Designing a nanobody against a Thalassospira response regulator

The target is a response regulator from Thalassospira, possibly a single domain of it: MGGGDGRYPPSPHGIFAYGKDAGHRRAPNRDHQVDIDTSDVPDTVDEAPYHTPDMANVLGIPDNQVTPAVEQAIGRLMVRINGLNENLSDLKQRQAHLARNEGRDPFTGAISRPAFLQILENEMSLVGRDRTSRMLLMCELANLDEILQRHGQDCKEGLFNYVRRIMADFIMSPHHLGYLGCNDFAALMYNVDEEDVWQRVDAVTRWLDQHPFIHNDQPISVVPVFGLHHAQSGDTSTSALNAADAALRAHKEMYLAQLARIPHGI

The starting binder is a nanobody, numbered sequentially along its chain: QVQLVESGGGLVQPGGRLRLSCAASGFTFSLAPMQWYRQSPGTERELVAAIGMRGTITDYGDSVKGRFTISRDNAKTTVYLEMNSLKPEDTATYYCSADYDGDEYWGRGTQVTVSS

Here is the predicted structure of the unmutated complex.
Amino acid sequence: MGGGDGRYPPSPHGIFAYGKDAGHRRAPNRDHQVDIDTSDVPDTVDEAPYHTPDMANVLGIPDNQVTPAVEQAIGRLMVRINGLNENLSDLKQRQAHLARNEGRDPFTGAISRPAFLQILENEMSLVGRDRTSRMLLMCELANLDEILQRHGQDCKEGLFNYVRRIMADFIMSPHHLGYLGCNDFAALMYNVDEEDVWQRVDAVTRWLDQHPFIHNDQPISVVPVFGLHHAQSGDTSTSALNAADAALRAHKEMYLAQLARIPHGI
Amino acid sequence: QVQLVESGGGLVQPGGRLRLSCAASGFTFSLAPMQWYRQSPGTERELVAAIGMRGTITDYGDSVKGRFTISRDNAKTTVYLEMNSLKPEDTATYYCSADYDGDEYWGRGTQVTVSS
């Protein structure tokens, strides 16, 4: 750690605040009633994958009361429910796509926090429901406060754009790279193993060490720290971010401890 | 076994051009940042250019910025150095380097000589 006393102010906000309070919270309309639109429901129920007697049992309808009219009504409801679930999934995908395309952070050029969180929420809902593995990697600059104290606040935008460009080169498409605020970057990566991720992290770390950011003709050394979380079934965007943040803090603590033990040579 | 083989060096007049190539094998090329270094007799080895894994991020030594261009072709596992407006002070042995899996690998070098 550089600087005079070797301490930095504690971060007043972690990603937890963003994960928990990110969205606009509106009071539900108390007078709002949900109407089921039947315009998309086919006239027949022969396409439904579920057996009507099974759903009748779930609804508590005795077998001797499952008339042809009841079966037809249940079948139409199941087709409607399946259609609504598909529409909901499609709308969520379209919302995530639009947010990603329009939501760049102006300082970093990475996907903005709201856009990234929407992508993350959609992807966490799919864990265990498809064959895709998902890893969430978080990155923070361990020496950011020292950099800003020494070189001024006006280097921050260029510095973060520089870090984003390096991470984008090393964290390749189709992955997502976002800026979460509070000096944190995050990447959501698909179908990579943990060892491949750590090779990329090592490459980013070595590049930043060997190729300092230049601001006003001054080289600035940048020290990243990382936290990795392999998404698990049942994860939410909040739980995944909390796990990755915990791993990031552990990495940062190890880094700081190692700095305190390494003698400085020439 | 990691191998880096440089080629394309030679003798050229001031103001001329050369294109160096570095053919790589024995490692996952697309996961390795690549560099060109150079060394003249009696001097320390200096960075000429560096390129990230996808080729969208680069760095150059101050004395070559604007004149040299580094690029890579991951399908051919080759990194290139396009050298324009060559000067006598560019005379050196040019080395290809790869950072892979925590280690640094080097080629044998190719000689570039810029003189009348």

All structures and outcomes here are computed predictions rather than measurements, and real binding may differ.

1. In the computational model, does L31E in the binder's CDR1 tighten or loosen the complex? It loosens it greatly. The leucine rests against the target's R200, while with glutamate the model cannot place the binder reliably. An acid beside an arginine looks attractive, but this spot may depend on nonpolar contact with the arginine's long stem. The starting design remains the running best.

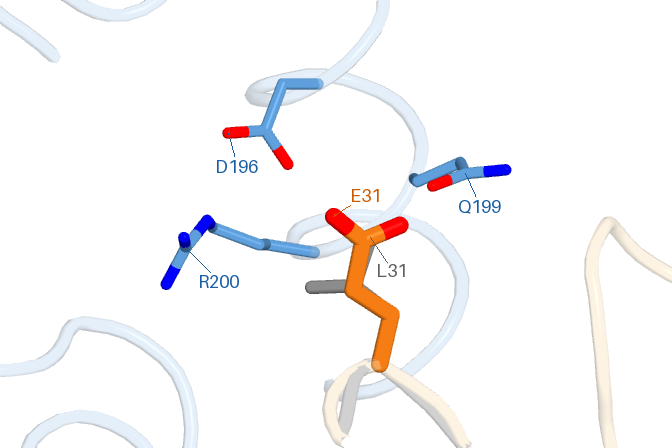
L31E laid onto the earlier pose near the target's D196, Q199 and R200, with the old side chain gray, the new one orange and target residues blue. Dashes in these pictures mark polar contacts in a single prediction; the description keeps to bonds found in a majority of the models.

2. True or false: with D59E in CDR2, the binder is predicted to bind less well than the running best. True, and by a wide margin. The aspartate touches the target's H211 and hydrogen-bonds to it, whereas the glutamate variant has no dependable binding position. The charge is the same, so the extra carbon probably spoils the fit. D59 stays.

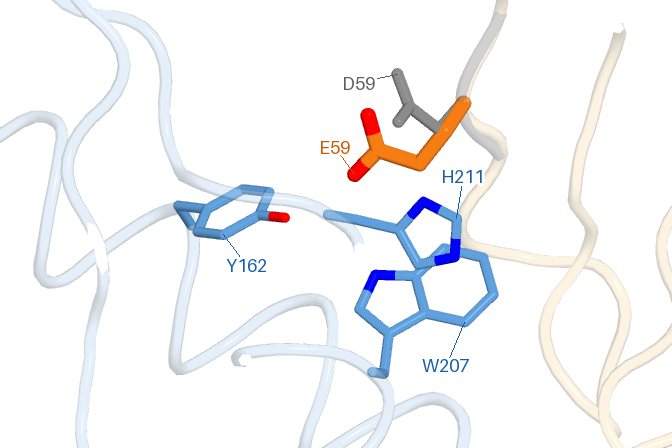
D59E laid onto the earlier pose, with the target's Y162, W207 and H211.

3. What is the expected binding outcome of R54F in CDR2? Probably much weaker binding. The arginine lies against the target's D169 and M172, hydrogen-bonds to the backbone of A168, and bonds through its own backbone to D169. With phenylalanine, no convincing complex emerges. A rigid, uncharged ring may be a poor substitute for a flexible hydrogen-bond donor beside an acid, and the swap is dropped.

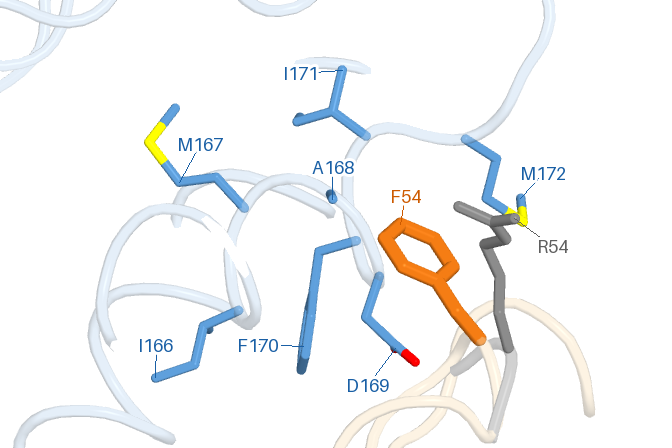
R54F laid onto the earlier pose, beside target residues including A168, D169 and M172.

4. Is predicted binding lost with M53F in CDR2? No, it is roughly preserved. Both residues make a backbone hydrogen bond to the target's D169 and touch F170, but the ring trades contact with R200 for M172 and A203. The binder's I57 also reaches the target's Y162, while its P33 leaves A203. One hydrophobic side chain seems to serve about as well as the other, and M53 is kept.

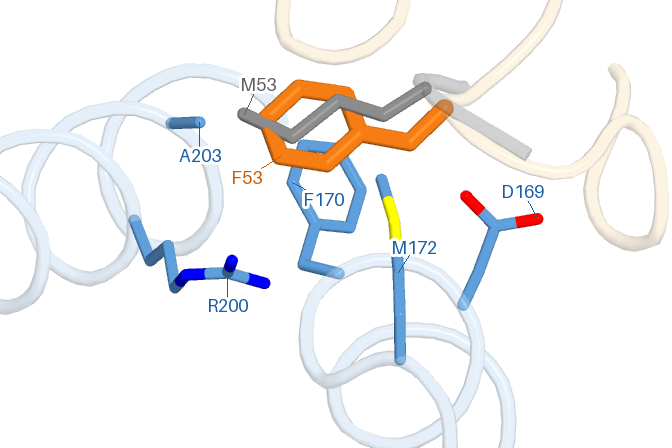
M53F with the target's D169, F170, M172, R200 and A203.

5. Up, down or flat: predicted binding after M53R? Far down. Methionine sits against the target's F170 and R200, but with arginine the model finds no arrangement it trusts. Since phenylalanine is tolerated, the likely trouble is a positive charge placed on a greasy patch next to another arginine. The running best is unchanged.

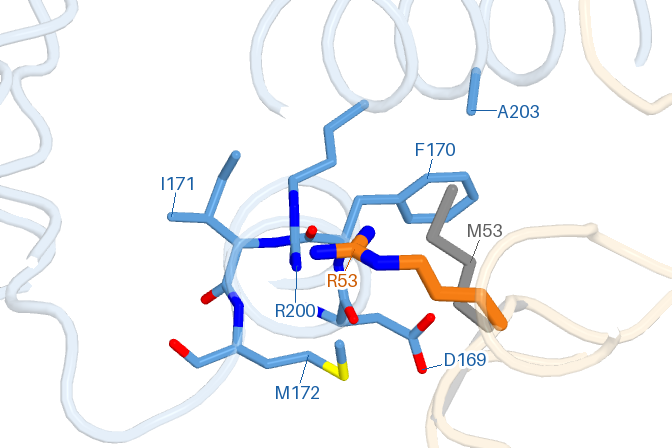
M53R laid onto the earlier pose, near the target's D169, F170 and R200.

6. Does G52M in CDR2 tighten or loosen the modelled complex? It tightens it. Glycine only grazes the target's D169, F170 and W207, while methionine settles against D169 and W207, plausibly filling an empty space. The binder's L31, M53 and D101 gain contacts with the target's D196, A203 and Q199, respectively. In exchange, the binder's P33 leaves F170 and W207, and its I57 loses a backbone hydrogen bond to D169. This design becomes the running best.

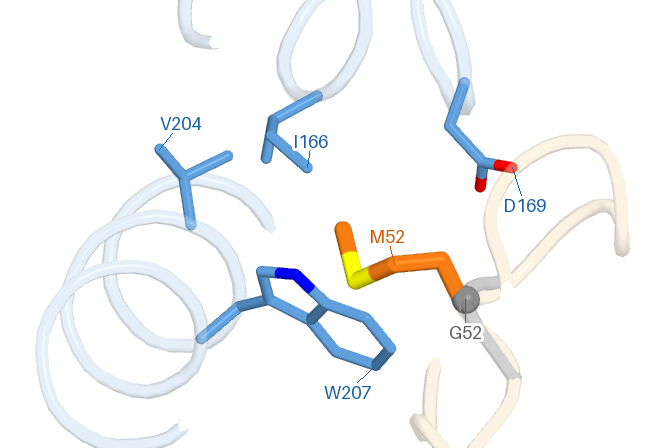
G52M, with the old binder laid onto the new pose, among the target's I166, D169, V204 and W207.

7. True or false: with M52G and M53W in CDR2 plus Y100E in CDR3, the binder is expected to fall behind the running best. True, it falls far behind, with no reliable placement on the target. The swaps remove the methionine beside the target's W207, put a bulky ring where M53 meets F170, R200 and A203, and replace the tyrosine against Q199 with an acid. Undoing G52M presumably costs something, but the blame cannot be divided. None is kept.

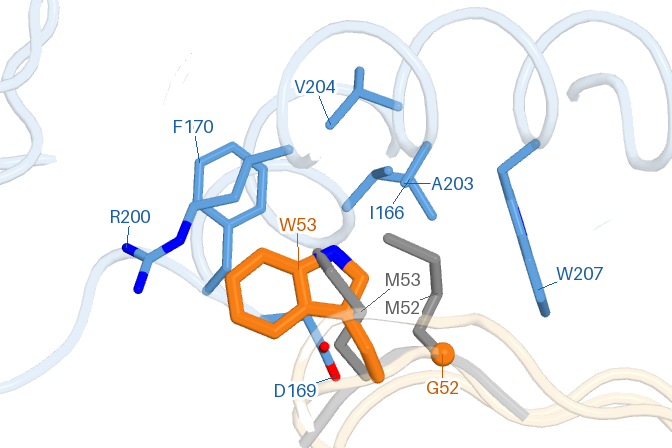
M53W and M52G laid onto the earlier pose, near the target's D169, F170, R200 and W207.

8. What does the model expect from D59T? Probably diminished binding. In the running best, D59 touches the target's W207 and H211 and hydrogen-bonds to the histidine. Threonine keeps both contacts but loses the bond, which the binder's A50, newly touching H211, apparently cannot make up for. The aspartate is retained.

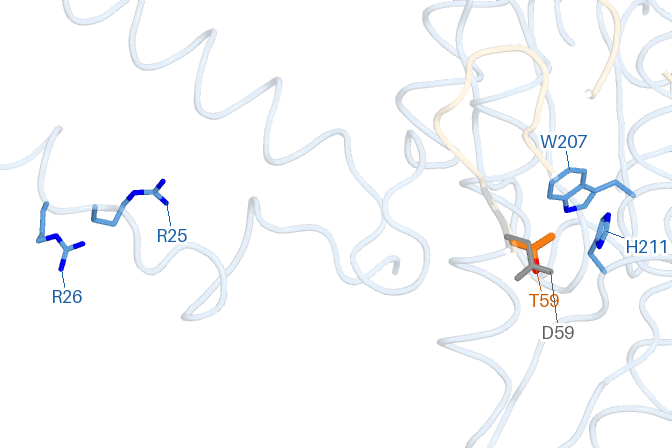
D59T with the target's R25, R26, W207 and H211.

9. Is binding lost in the model with D59L? Yes, it declines. Leucine also touches the target's W207 and H211 without the hydrogen bond. The binder shifts, bringing its P33 against W207 and its L47 and A50 against H211, while its D101 loses a backbone bond to Q199. Together with the glutamate and threonine results, this suggests that position 59 needs both aspartate's hydrogen bonding and its short reach. The swap is set aside.

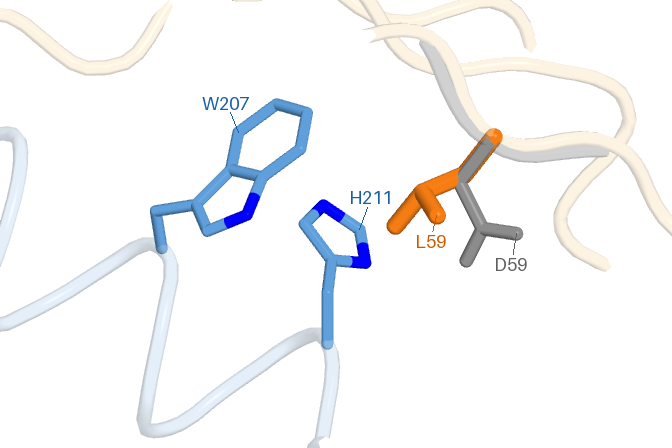
D59L, with the old binder laid onto the new pose, beside the target's W207 and H211.

10. Up, down or flat: computed binding after F27Y in CDR1 with D99Y and Y100L in CDR3? Up. The binder's D99 has a salt bridge to the target's R206. As the pose shifts, Y99 gives that up but lies against D202, A203 and R206, hydrogen-bonds to D202, and makes a backbone bond to Q199. Position 100 touches the target's Q199 either way, and position 27 has no lasting contact. The broader reach of Y99 is a plausible explanation, though this round cannot separate the swaps. All three enter the running best.

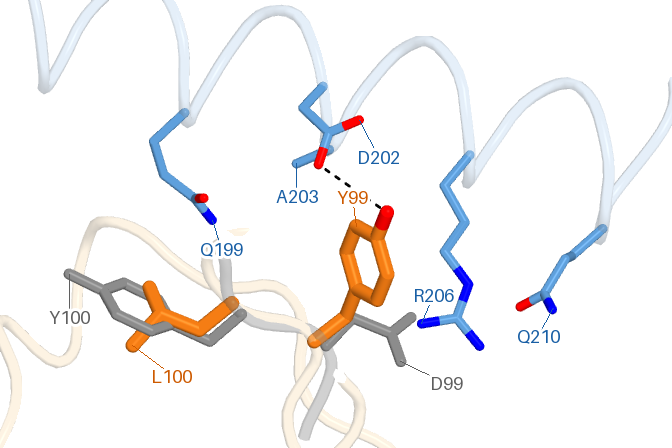
D99Y and Y100L with the target's Q199, D202, A203 and R206.

11. In the model, does A50M in CDR2 tighten or loosen the complex? It loosens it sharply. Alanine already touches the target's W207, and with methionine the binder has no well-defined position. Unlike position 52, this site probably has no room to spare, so a longer side chain would crowd the tryptophan. A50 stays.

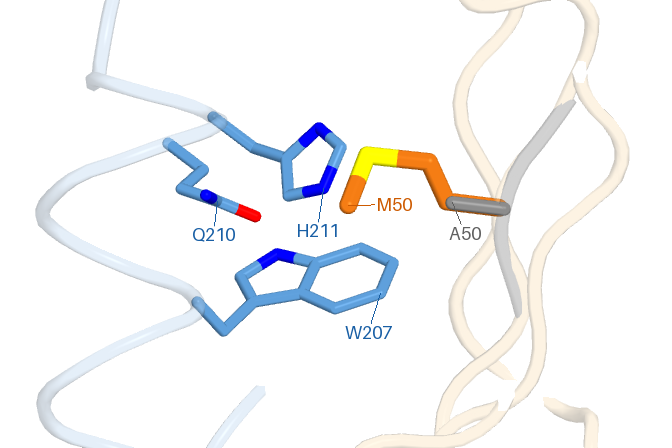
A50M laid onto the earlier pose, near the target's W207, Q210 and H211.

12. True or false: with G55H in CDR2, the binder is predicted to hold the target less well than the running best. True, much less well. Glycine makes a backbone hydrogen bond to the target's D169, while histidine keeps no consistent contact. The binder's T56 loses its backbone bond to D169 too, and its M53 leaves A203, although I57 and D59 gain contact with D169 and W207, respectively. The loop may need a backbone shape that glycine adopts most easily. The swap is dropped.

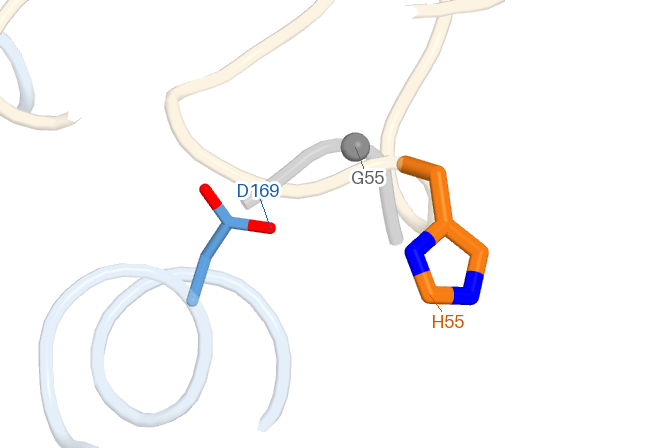
G55H beside the target's D169.

13. What is the expected binding outcome of D103R in CDR3? Probably improved binding. Neither the aspartate nor the arginine stays in touch with the target. The pose shifts, but the contacts do not explain the gain from this charge reversal. The swap joins the running best.

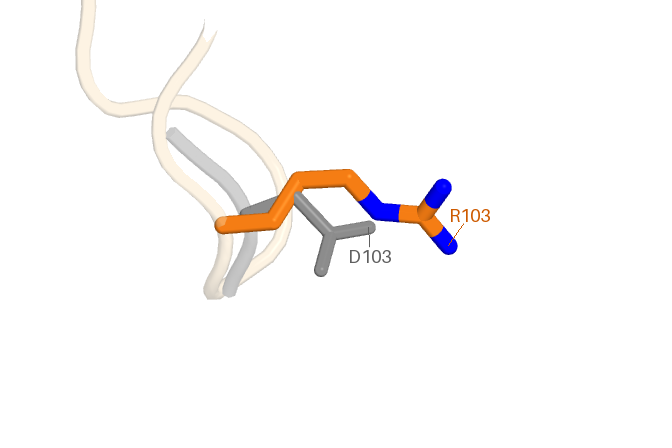
D103R, with the old binder laid onto the new pose and no target residue close enough to draw.

14. Is predicted binding lost with G55Y? Yes, it drops steeply. Where glycine offers a backbone hydrogen bond to the target's D169, tyrosine leaves the model unable to settle on a complex. As with histidine, a ring seems not to fit this stretch of the loop. G55 is retained.

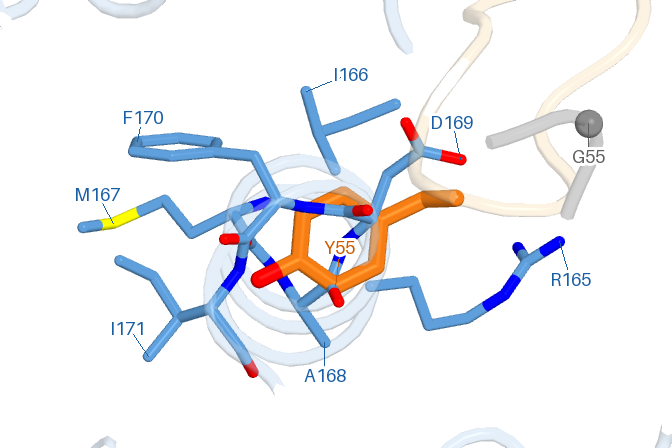
G55Y laid onto the earlier pose, beside the target's R165 through I171.

15. Up, down or flat: modelled binding after L31G, M52G and R54L together? Down. The binder's L31 touches the target's D196 and R200 and makes a backbone bond to Q199, all of which G31 loses. G52 merely brushes D169, F170 and W207, while L54 keeps the arginine's contacts with D169 and M172. The pose shifts, and despite new contacts elsewhere, the binder's M53 leaves R200 and A203, and its P33 leaves A203. Lost packing at the two glycines is a likely cause, but no swap is isolated here, and none is carried forward.

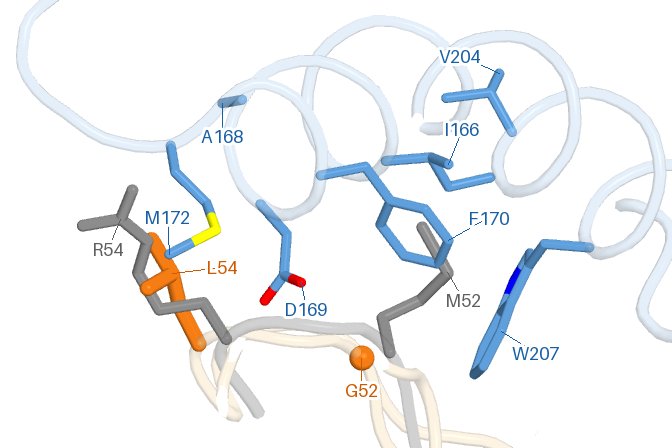
R54L and M52G with target residues including D169, F170, M172 and W207.

16. Does Y99Q tighten or loosen the computed complex? It loosens it greatly. Tyrosine covers the target's D202, A203 and R206 and bonds to D202 and Q199, while glutamine only skims Q199, R206 and Q210. The binder moves, bringing its P33 to W207 but losing the L31 backbone bond to Q199, the M53 contact with R200 and the E104 salt bridge to R206. Glutamine can form hydrogen bonds too, so the ring's breadth and reach probably matter. Y99 stays.

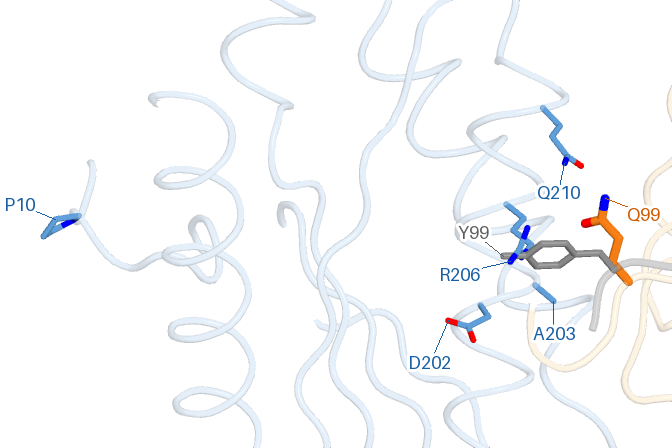
Y99Q with the target's D202, A203, R206 and Q210.

The best design overall comes from round 13 and carries F27Y, G52M, D99Y, Y100L and D103R. It is predicted to bind far better than the start, with a confidently modelled interface. Its sequence is: QVQLVESGGGLVQPGGRLRLSCAASGYTFSLAPMQWYRQSPGTERELVAAIMMRGTITDYGDSVKGRFTISRDNAKTTVYLEMNSLKPEDTATYYCSAYLDGREYWGRGTQVTVSS

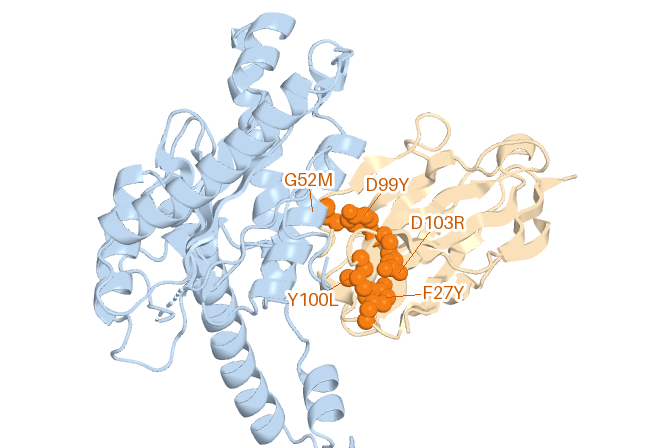
The whole final complex, with the target pale blue, the binder pale orange and the side chains that differ from the start as orange spheres.

What does this mostly helical site want from a binder? The predictions favor a CDR2 whose backbone, from positions 53 to 56, hydrogen-bonds to the target's D169, with glycine at 55 and arginine rather than phenylalanine at 54. Around the target's F170 and W207, they favor nonpolar side chains sized to the space: alanine at binder position 50, methionine at 52, and methionine or phenylalanine at 53. The binder's D59 suits the target's H211, and its L31 suits R200. In CDR3, tyrosine at 99 spans the target's D202, A203 and R206, supported by backbone bonds to Q199 and a salt bridge from the binder's E104 to R206. Arginine at 103 is favored for reasons the contacts do not reveal.

The predictions argue against glutamate at binder position 31, arginine at 53, added bulk at 50 or 55, and glutamine at 99. They also discourage replacing D59, even with another acid.